The starting design is a 120-residue nanobody that lays its CDR3 loop and neighbouring framework against the helices of its target, a DUF3791 domain-containing protein.

Target sequence: MSKKMKFFVYLLEKYAEWKNENAKNILEKWDKFLVTEKIFDMYEMYHIEAIENAFEDIELICAEKEALD

Starting nanobody: EVQLVESGGGLVQPGGSLRLSCAASGFTFSDDDMHWVRQAPGKGLEWIGRIDTGGSTDYAPSLKSLVTISRDNSKNTLYLQMNSLRAEDTATYYCVREVKRGDRVTKVHWGQGTTVTVSS

Predicted starting complex, target first:
């Protein structure tokens, strides 16, 4: 369990850096749009892939949810 | 309403000690694993450690000798004890809750943070 949270924190940091946004604001969006649970569900794939693959999935989810919101 | 409110931050001298608290409300605190995470000014996020519902702990290897996480379920409070503080420990410290459904983490709740400054 600690390894999944460590990865989540790392991913959040890198995504925040890439977007030039505050990590807390990103986390609130991720929880709202069900990105958080996707990241934990996909741990076994995301932690061994290029981080940009996770970024692409996150961007698609956020774009879809924002359009519906 | 779920709330996590960190406190106990402030200015401390190098080599000093400090205990941070996180007051939890709006959920059954004793049912959830809790974490501490920090962010130094202009730096990335760093996971410090975790405490599970049974009180078992796990720490970042670089911090293991310097920190202790504990919880008091009767007070709905999470603690971080920090010793031998160094300038690089200057950061905002966040209390973090894992929200689970079964074995799945579905959300992560963060507090607003408390700031520790280590300076002579």
């Amino acid at each position: 369990m600690s390894k999944k949270m460590k990865f989540f924190v790392y991913l959040l940091e890198k995504y925040a850096e890439w977007k030039n946004e505050n990590a807390k604001n990103i986390l609130e969006k991720w929880d709202k749009f069900l990105v958080t649970e996707k990241i934990f569900d996909m741990y076994e794939m995301y932690h061994i892939e290029a981080i940009e693959n996770a970024f692409e999935d996150i961007e698609l989810i956020c774009a879809e949810k924002e359009a519906l919101d | 309403e779920v709330q996590l409110v960190e406190s106990g931050g402030g200015l401390v001298q190098p080599g000093g000690s400090l205990r941070l608290s996180c007051a939890a409300s709006g959920f059954t605190f004793s049912d959830d694993d809790m974490h501490w995470v920090r962010q130094a000014p202009g730096k990335g996020l760093e996971w410090i450690g975790r405490i599970d519902t049974g009180g078992s702990t796990d720490y970042a290897p670089s911090l293991k000798s310097l920190v202790t996480i504990s919880r008091d379920n009767s007070k709905n409070t999470l603690y971080l004890q920090m010793n031998s503080l160094r300038a690089e420990d200057t950061a905002t410290y966040y209390c973090v809750r894992e929200v689970k459904r079964g074995d799945r983490v579905t959300k992560v709740h963060w507090g607003q943070g408390t700031t520790v400054t280590v300076s002579s």

All structures and outcomes here come from computation, and none has been measured. Numbering is sequential along each chain, not an antibody scheme.

The binder's His35, Glu98 and Val108 gather around target Met5, with Val108 also reaching target Phe8, Thr36 and Phe40. Framework residues Val37, Leu45, Trp47 and Trp110 extend this largely nonpolar contact. Binder Arg50 and Asp58 hydrogen-bond to target Ser2, and binder Arg104 forms salt bridges with target Glu37 and Asp41. Each candidate mutates the best binder so far, called the incumbent.

What do R50S and K107N do to the interaction with the target?

Prediction: They tighten it. In CDR2, Ser50 keeps arginine's hydrogen bond to target Ser2. In CDR3, Asn107 hydrogen-bonds to target Asp31, which lysine only rested against, and binder Val96 gains contact with target Met5. Either mutation could be responsible, and both enter the incumbent.

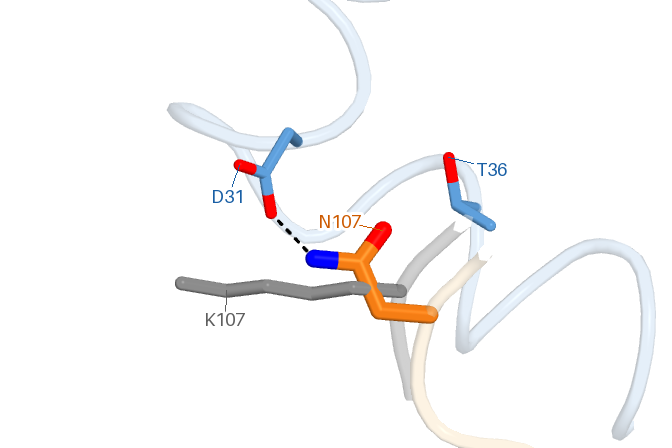
K107N beside target Asp31 and Thr36, with the old side chain gray, the new one orange and target residues blue. In every panel, a dashed line is a polar contact in that particular model; a bond that most other predictions lack is treated as absent in the text.

Is D58W with T106K a gain, a loss or neutral for binding?

Prediction: A loss. Lys106 in CDR3 adds a salt bridge to target Glu37, and Trp58 in CDR2 lies against target Met1 and Ser2. However, binder positions 58 and 50 both lose their hydrogen bonds to that serine, which may outweigh the new charge pair.

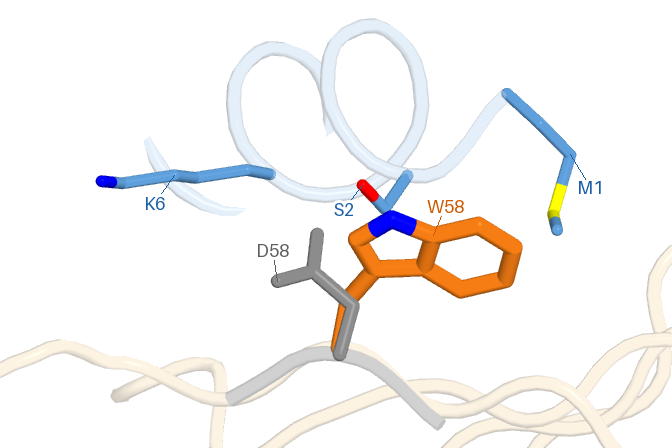
D58W near target Met1, Ser2 and Lys6.

Is a candidate with H35M and T106P likely to gain or lose affinity?

Prediction: Likely to lose a great deal. His35 in CDR1 contacts target Met5 and Thr106 contacts target Glu37, but the candidate cannot be placed reliably, so its contacts are unknown. Proline might distort CDR3, and losing histidine may also matter.

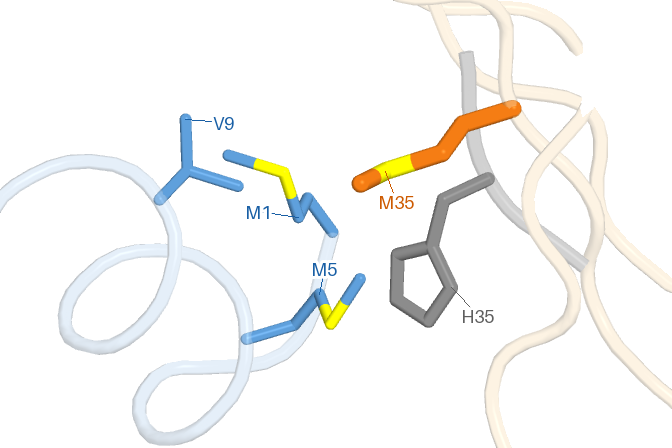
H35M with target Met1, Met5 and Val9.

What is the binding outcome of D33N with H35R?

Prediction: A large reduction, again without a dependable bound structure. In the incumbent, CDR1's Asp33 only grazes target Met1, while His35 sits against target Met5. A long, charged arginine plausibly suits that nonpolar neighbour poorly, though its effect is not isolated.

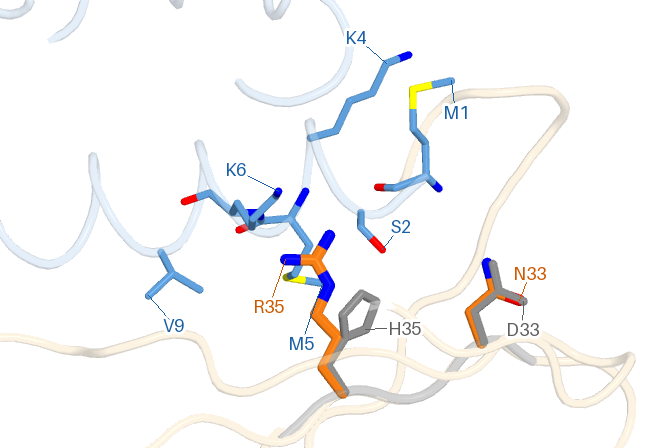
H35R and D33N laid onto the earlier design's pose, near target Met1, Lys4, Met5 and Val9.

How do R104N and T106H affect the interaction?

Prediction: They loosen it greatly. Arg104's salt bridges to target Glu37 and Asp41 give way to a hydrogen bond from Asn104 to the aspartate. His106 hardly reaches target Glu37, where threonine made contact. Removing a positive charge from this acidic patch is a likely cost.

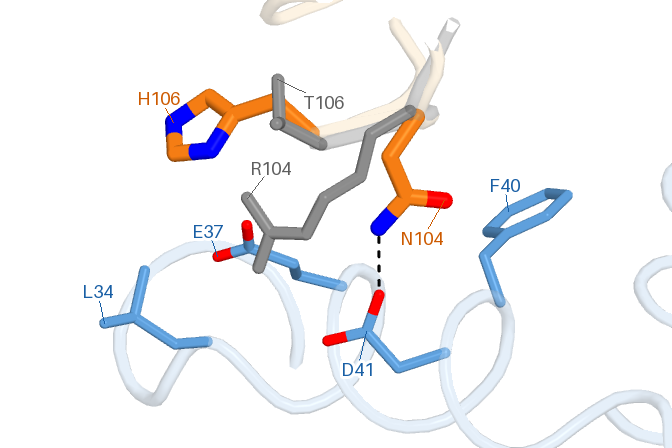
R104N and T106H with target Glu37, Phe40 and Asp41.

Do S50D and R104W count as a binding gain, a loss or neutral?

Prediction: A large loss. Asp50 drops serine's hydrogen bond to target Ser2, and Trp104 merely brushes target Asp41, with arginine's salt bridges gone. Aromatic bulk seems a poor substitute for charge, although either mutation could contribute.

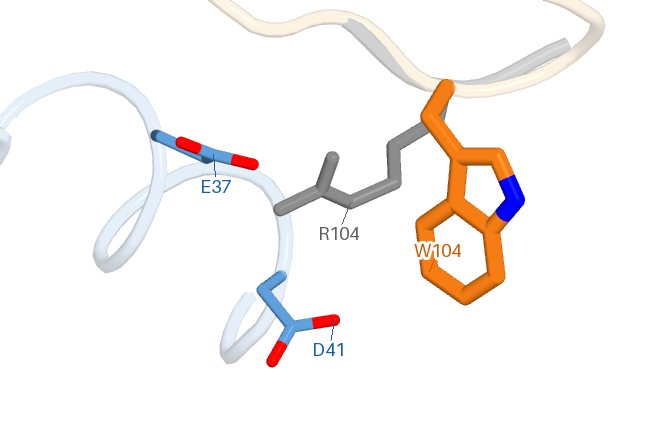
R104W beside target Glu37 and Asp41.

Should affinity rise or fall with T106H and N107Y?

Prediction: It is likely to fall sharply. Binder position 106 moves from target Glu37 to Phe40, and Tyr107 gives up the hydrogen bond to target Asp31. The binder's unchanged Arg104 also loses its salt bridges, suggesting that the larger rings displace the loop.

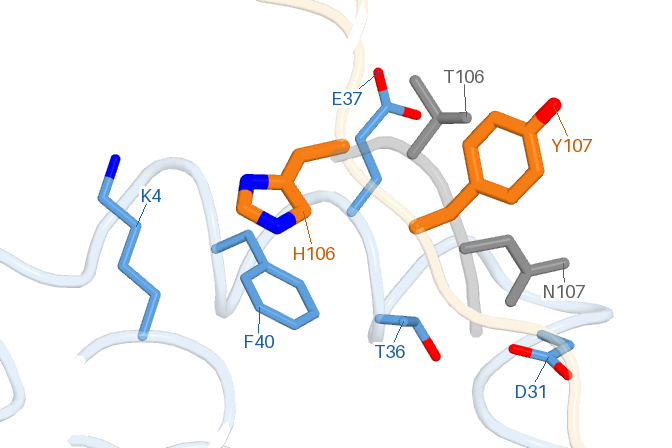
T106H and N107Y among target Asp31, Thr36, Glu37 and Phe40.

What happens to binding with H35I alone?

Prediction: A large reduction. Ile35 keeps contact with target Met5 and adds Met1. Other contacts appear too, but binder Ser50, Val96 and Trp110 lose theirs with target Ser2, Met5 and Leu12, respectively. Histidine's flat, polar ring may seat the whole nanobody in a way that a branched hydrocarbon cannot.

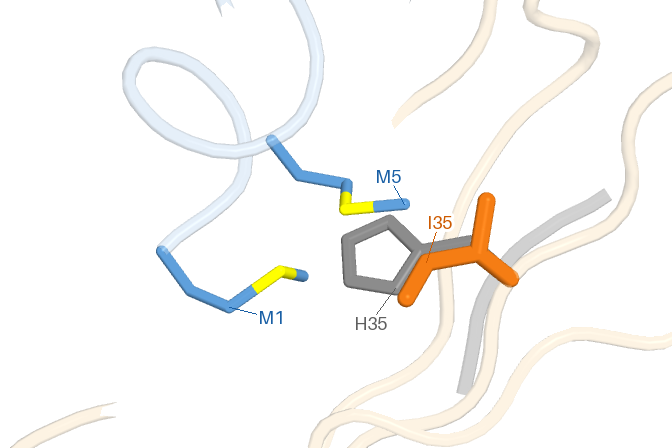
H35I next to target Met1 and Met5.

What does combining H35I with D58L do to the interaction?

Prediction: It loosens it severely, and no trustworthy arrangement emerges. The candidate removes histidine from beside target Met5, already costly alone, and leucine's side chain cannot reproduce Asp58's hydrogen bond to target Ser2.

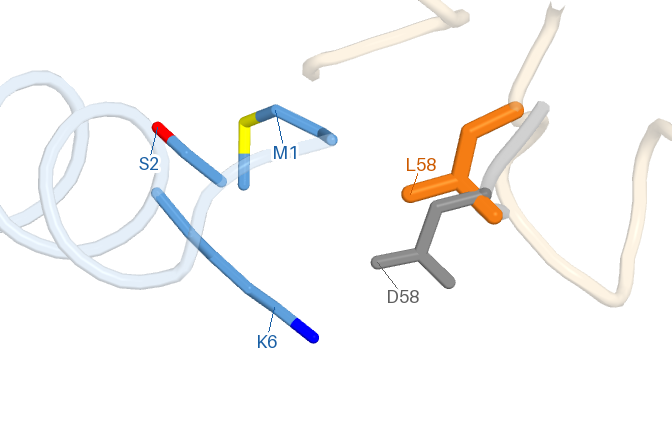
D58L with target Met1, Ser2 and Lys6.

Is T106I a gain, a loss or neutral for binding?

Prediction: Neutral. Isoleucine rests against target Glu37 as threonine does, so the hydroxyl appears dispensable when the branched shape remains. The incumbent still carries only R50S and K107N.

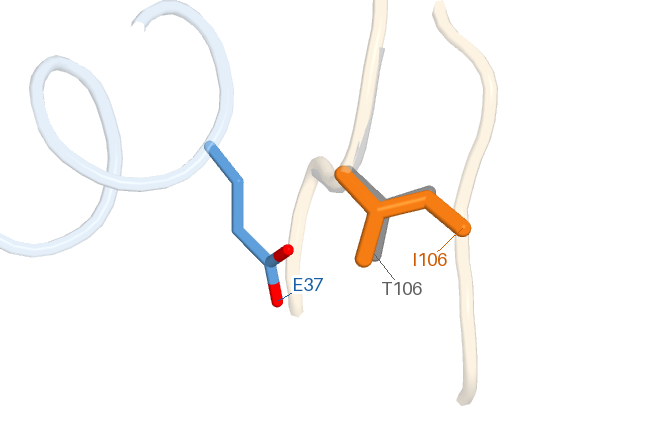
T106I beside target Glu37.

Are H35M and K100V likely to raise or lower affinity?

Prediction: Likely to lower it substantially. Position 100 in CDR3 has no stable target contact before or after. Met35 still meets target Met5, yet binder Ser50, Val96 and Thr106 lose contacts while Val108 and Trp110 find new ones. This resembles the shift with H35I and casts suspicion on replacing histidine.

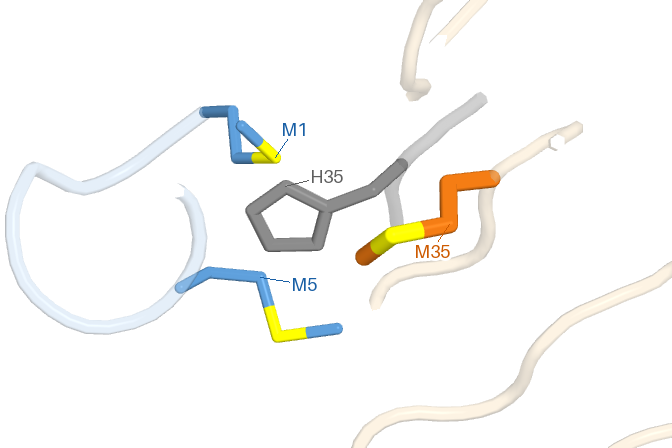
H35M near target Met1 and Met5.

What is the outcome for binding of V108T?

Prediction: An improvement, making this the incumbent. Threonine is close to valine in shape and keeps the contacts with target Met5, Phe8 and Phe40, though not Thr36. Binder Ser50 and Asn107 lose their hydrogen bonds to the target, so the contacts do not explain the gain.

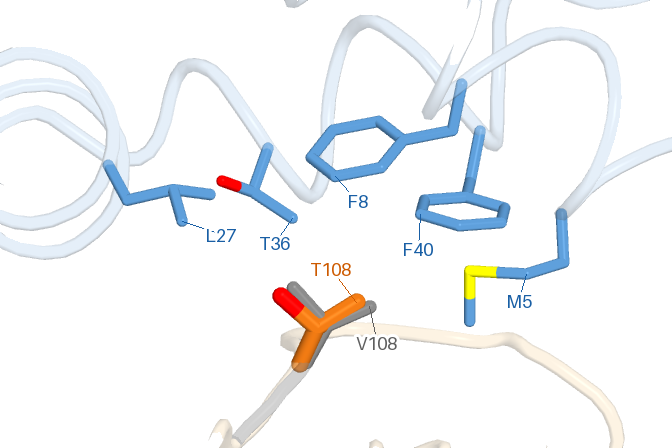
V108T among target Met5, Phe8, Thr36 and Phe40.

How does the interaction respond to N107D with T108V?

Prediction: It loosens. Val108 regains target Thr36 but undoes the preceding improvement. Where Asn107 only skims target Asp31, Asp107 brings a negative charge close to it. Repulsion and the reversal may both contribute.

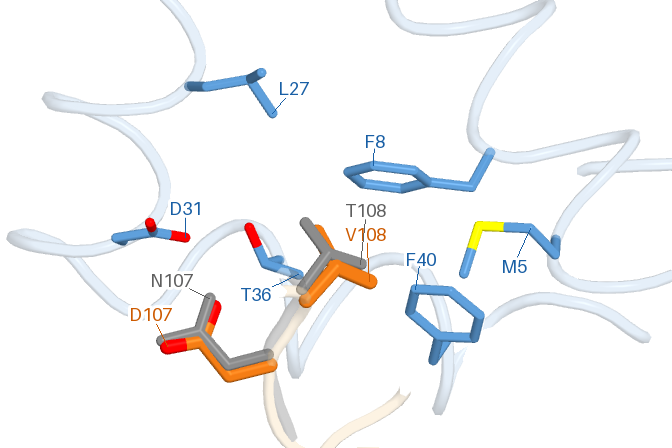
T108V and N107D with target Met5, Phe8, Asp31, Thr36 and Phe40.

For binding, is S50M with V96I a gain, a loss or neutral?

Prediction: A loss. Met50 makes fuller contact with target Ser2 than serine does, but Ile96, at the base of CDR3, nearly loses valine's contact with target Met5. The larger side chain may fit less well there, though the two effects cannot be separated.

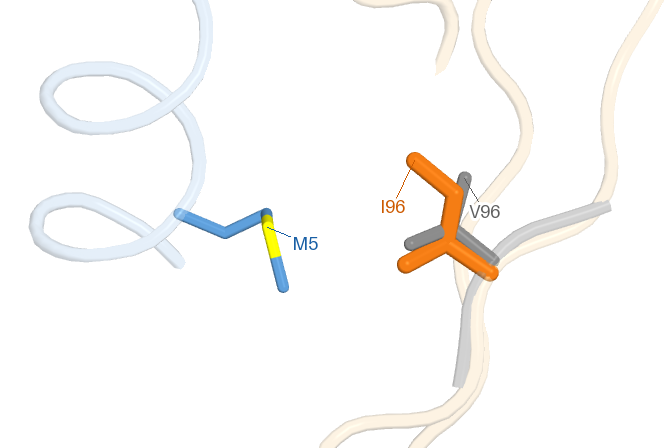
V96I beside target Met5.

Is the candidate with T106I and N107S likely to gain or lose affinity?

Prediction: Likely to gain, and both mutations are kept. Ile106 maintains contact with target Glu37, while Ser107 restores the hydrogen bond to target Asp31 that asparagine has lost. Since T106I alone is neutral in an earlier incumbent, serine is the likelier contributor.

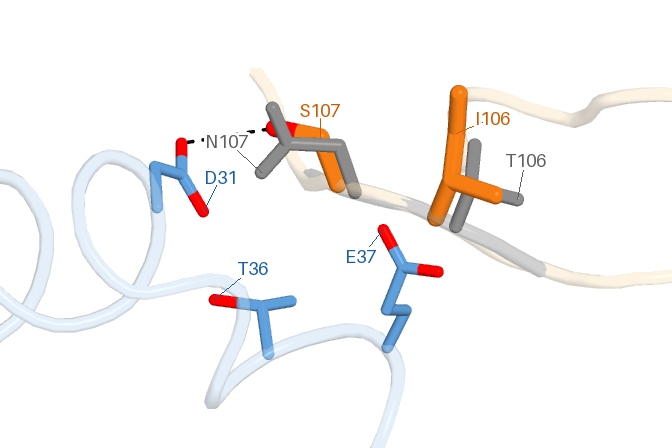
T106I and N107S with target Asp31, Thr36 and Glu37.

What does I106F mean for binding?

Prediction: A reduction, so isoleucine stays. Both side chains lie against target Glu37, and the contacts offer no clear cause. A rigid aromatic ring may be harder to accommodate in this loop.

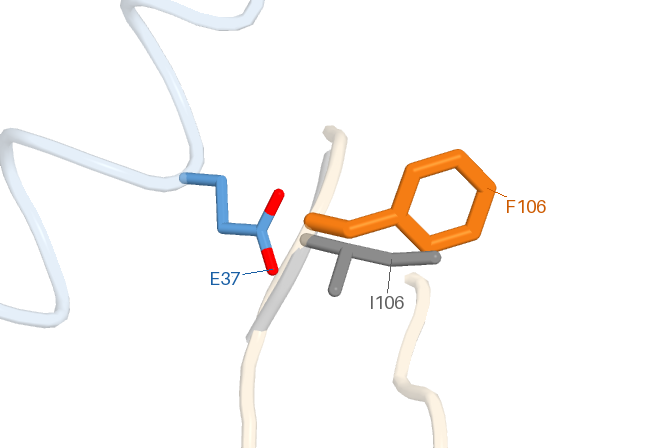
I106F next to target Glu37.

The best design overall carries R50S, T106I, K107S and V108T. It is predicted to bind far better than the start, with a confidently modelled interface.

Final nanobody: EVQLVESGGGLVQPGGSLRLSCAASGFTFSDDDMHWVRQAPGKGLEWIGSIDTGGSTDYAPSLKSLVTISRDNSKNTLYLQMNSLRAEDTATYYCVREVKRGDRVISTHWGQGTTVTVSS

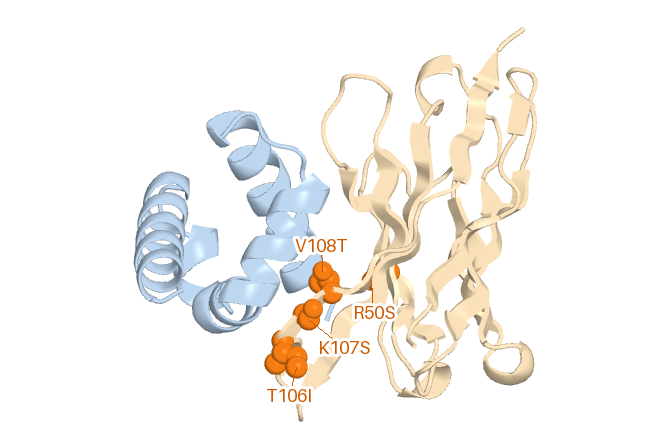
The final complex, with the target pale blue, the binder pale orange and side chains that differ from the start as orange spheres.

Against this target, the predictions favor a binder that covers the nonpolar helical surface and meets the polar residues around it. Binder His35, Val96, Glu98 and Thr108 surround target Met5, with threonine preferred to valine at 108 beside target Phe8 and Phe40. Framework Val37, Leu45, Trp47 and Trp110, never varied here, cover target Val9, Leu12 and Leu27.

Around that core, the favored binder has a positive Arg104 for target Glu37 and Asp41, a small hydrogen-bonding Ser107 for target Asp31, and Asp58 for target Ser2. It also has a small serine at 50 and a compact, branched isoleucine or threonine at 106, although several of these preferences rest on paired mutations.

The predictions argue most consistently against replacing binder His35, even with residues that still touch target Met5. They also disfavor candidates that remove the charge at binder position 104, put aromatic rings at 106 or 107, or set an acid opposite target Asp31.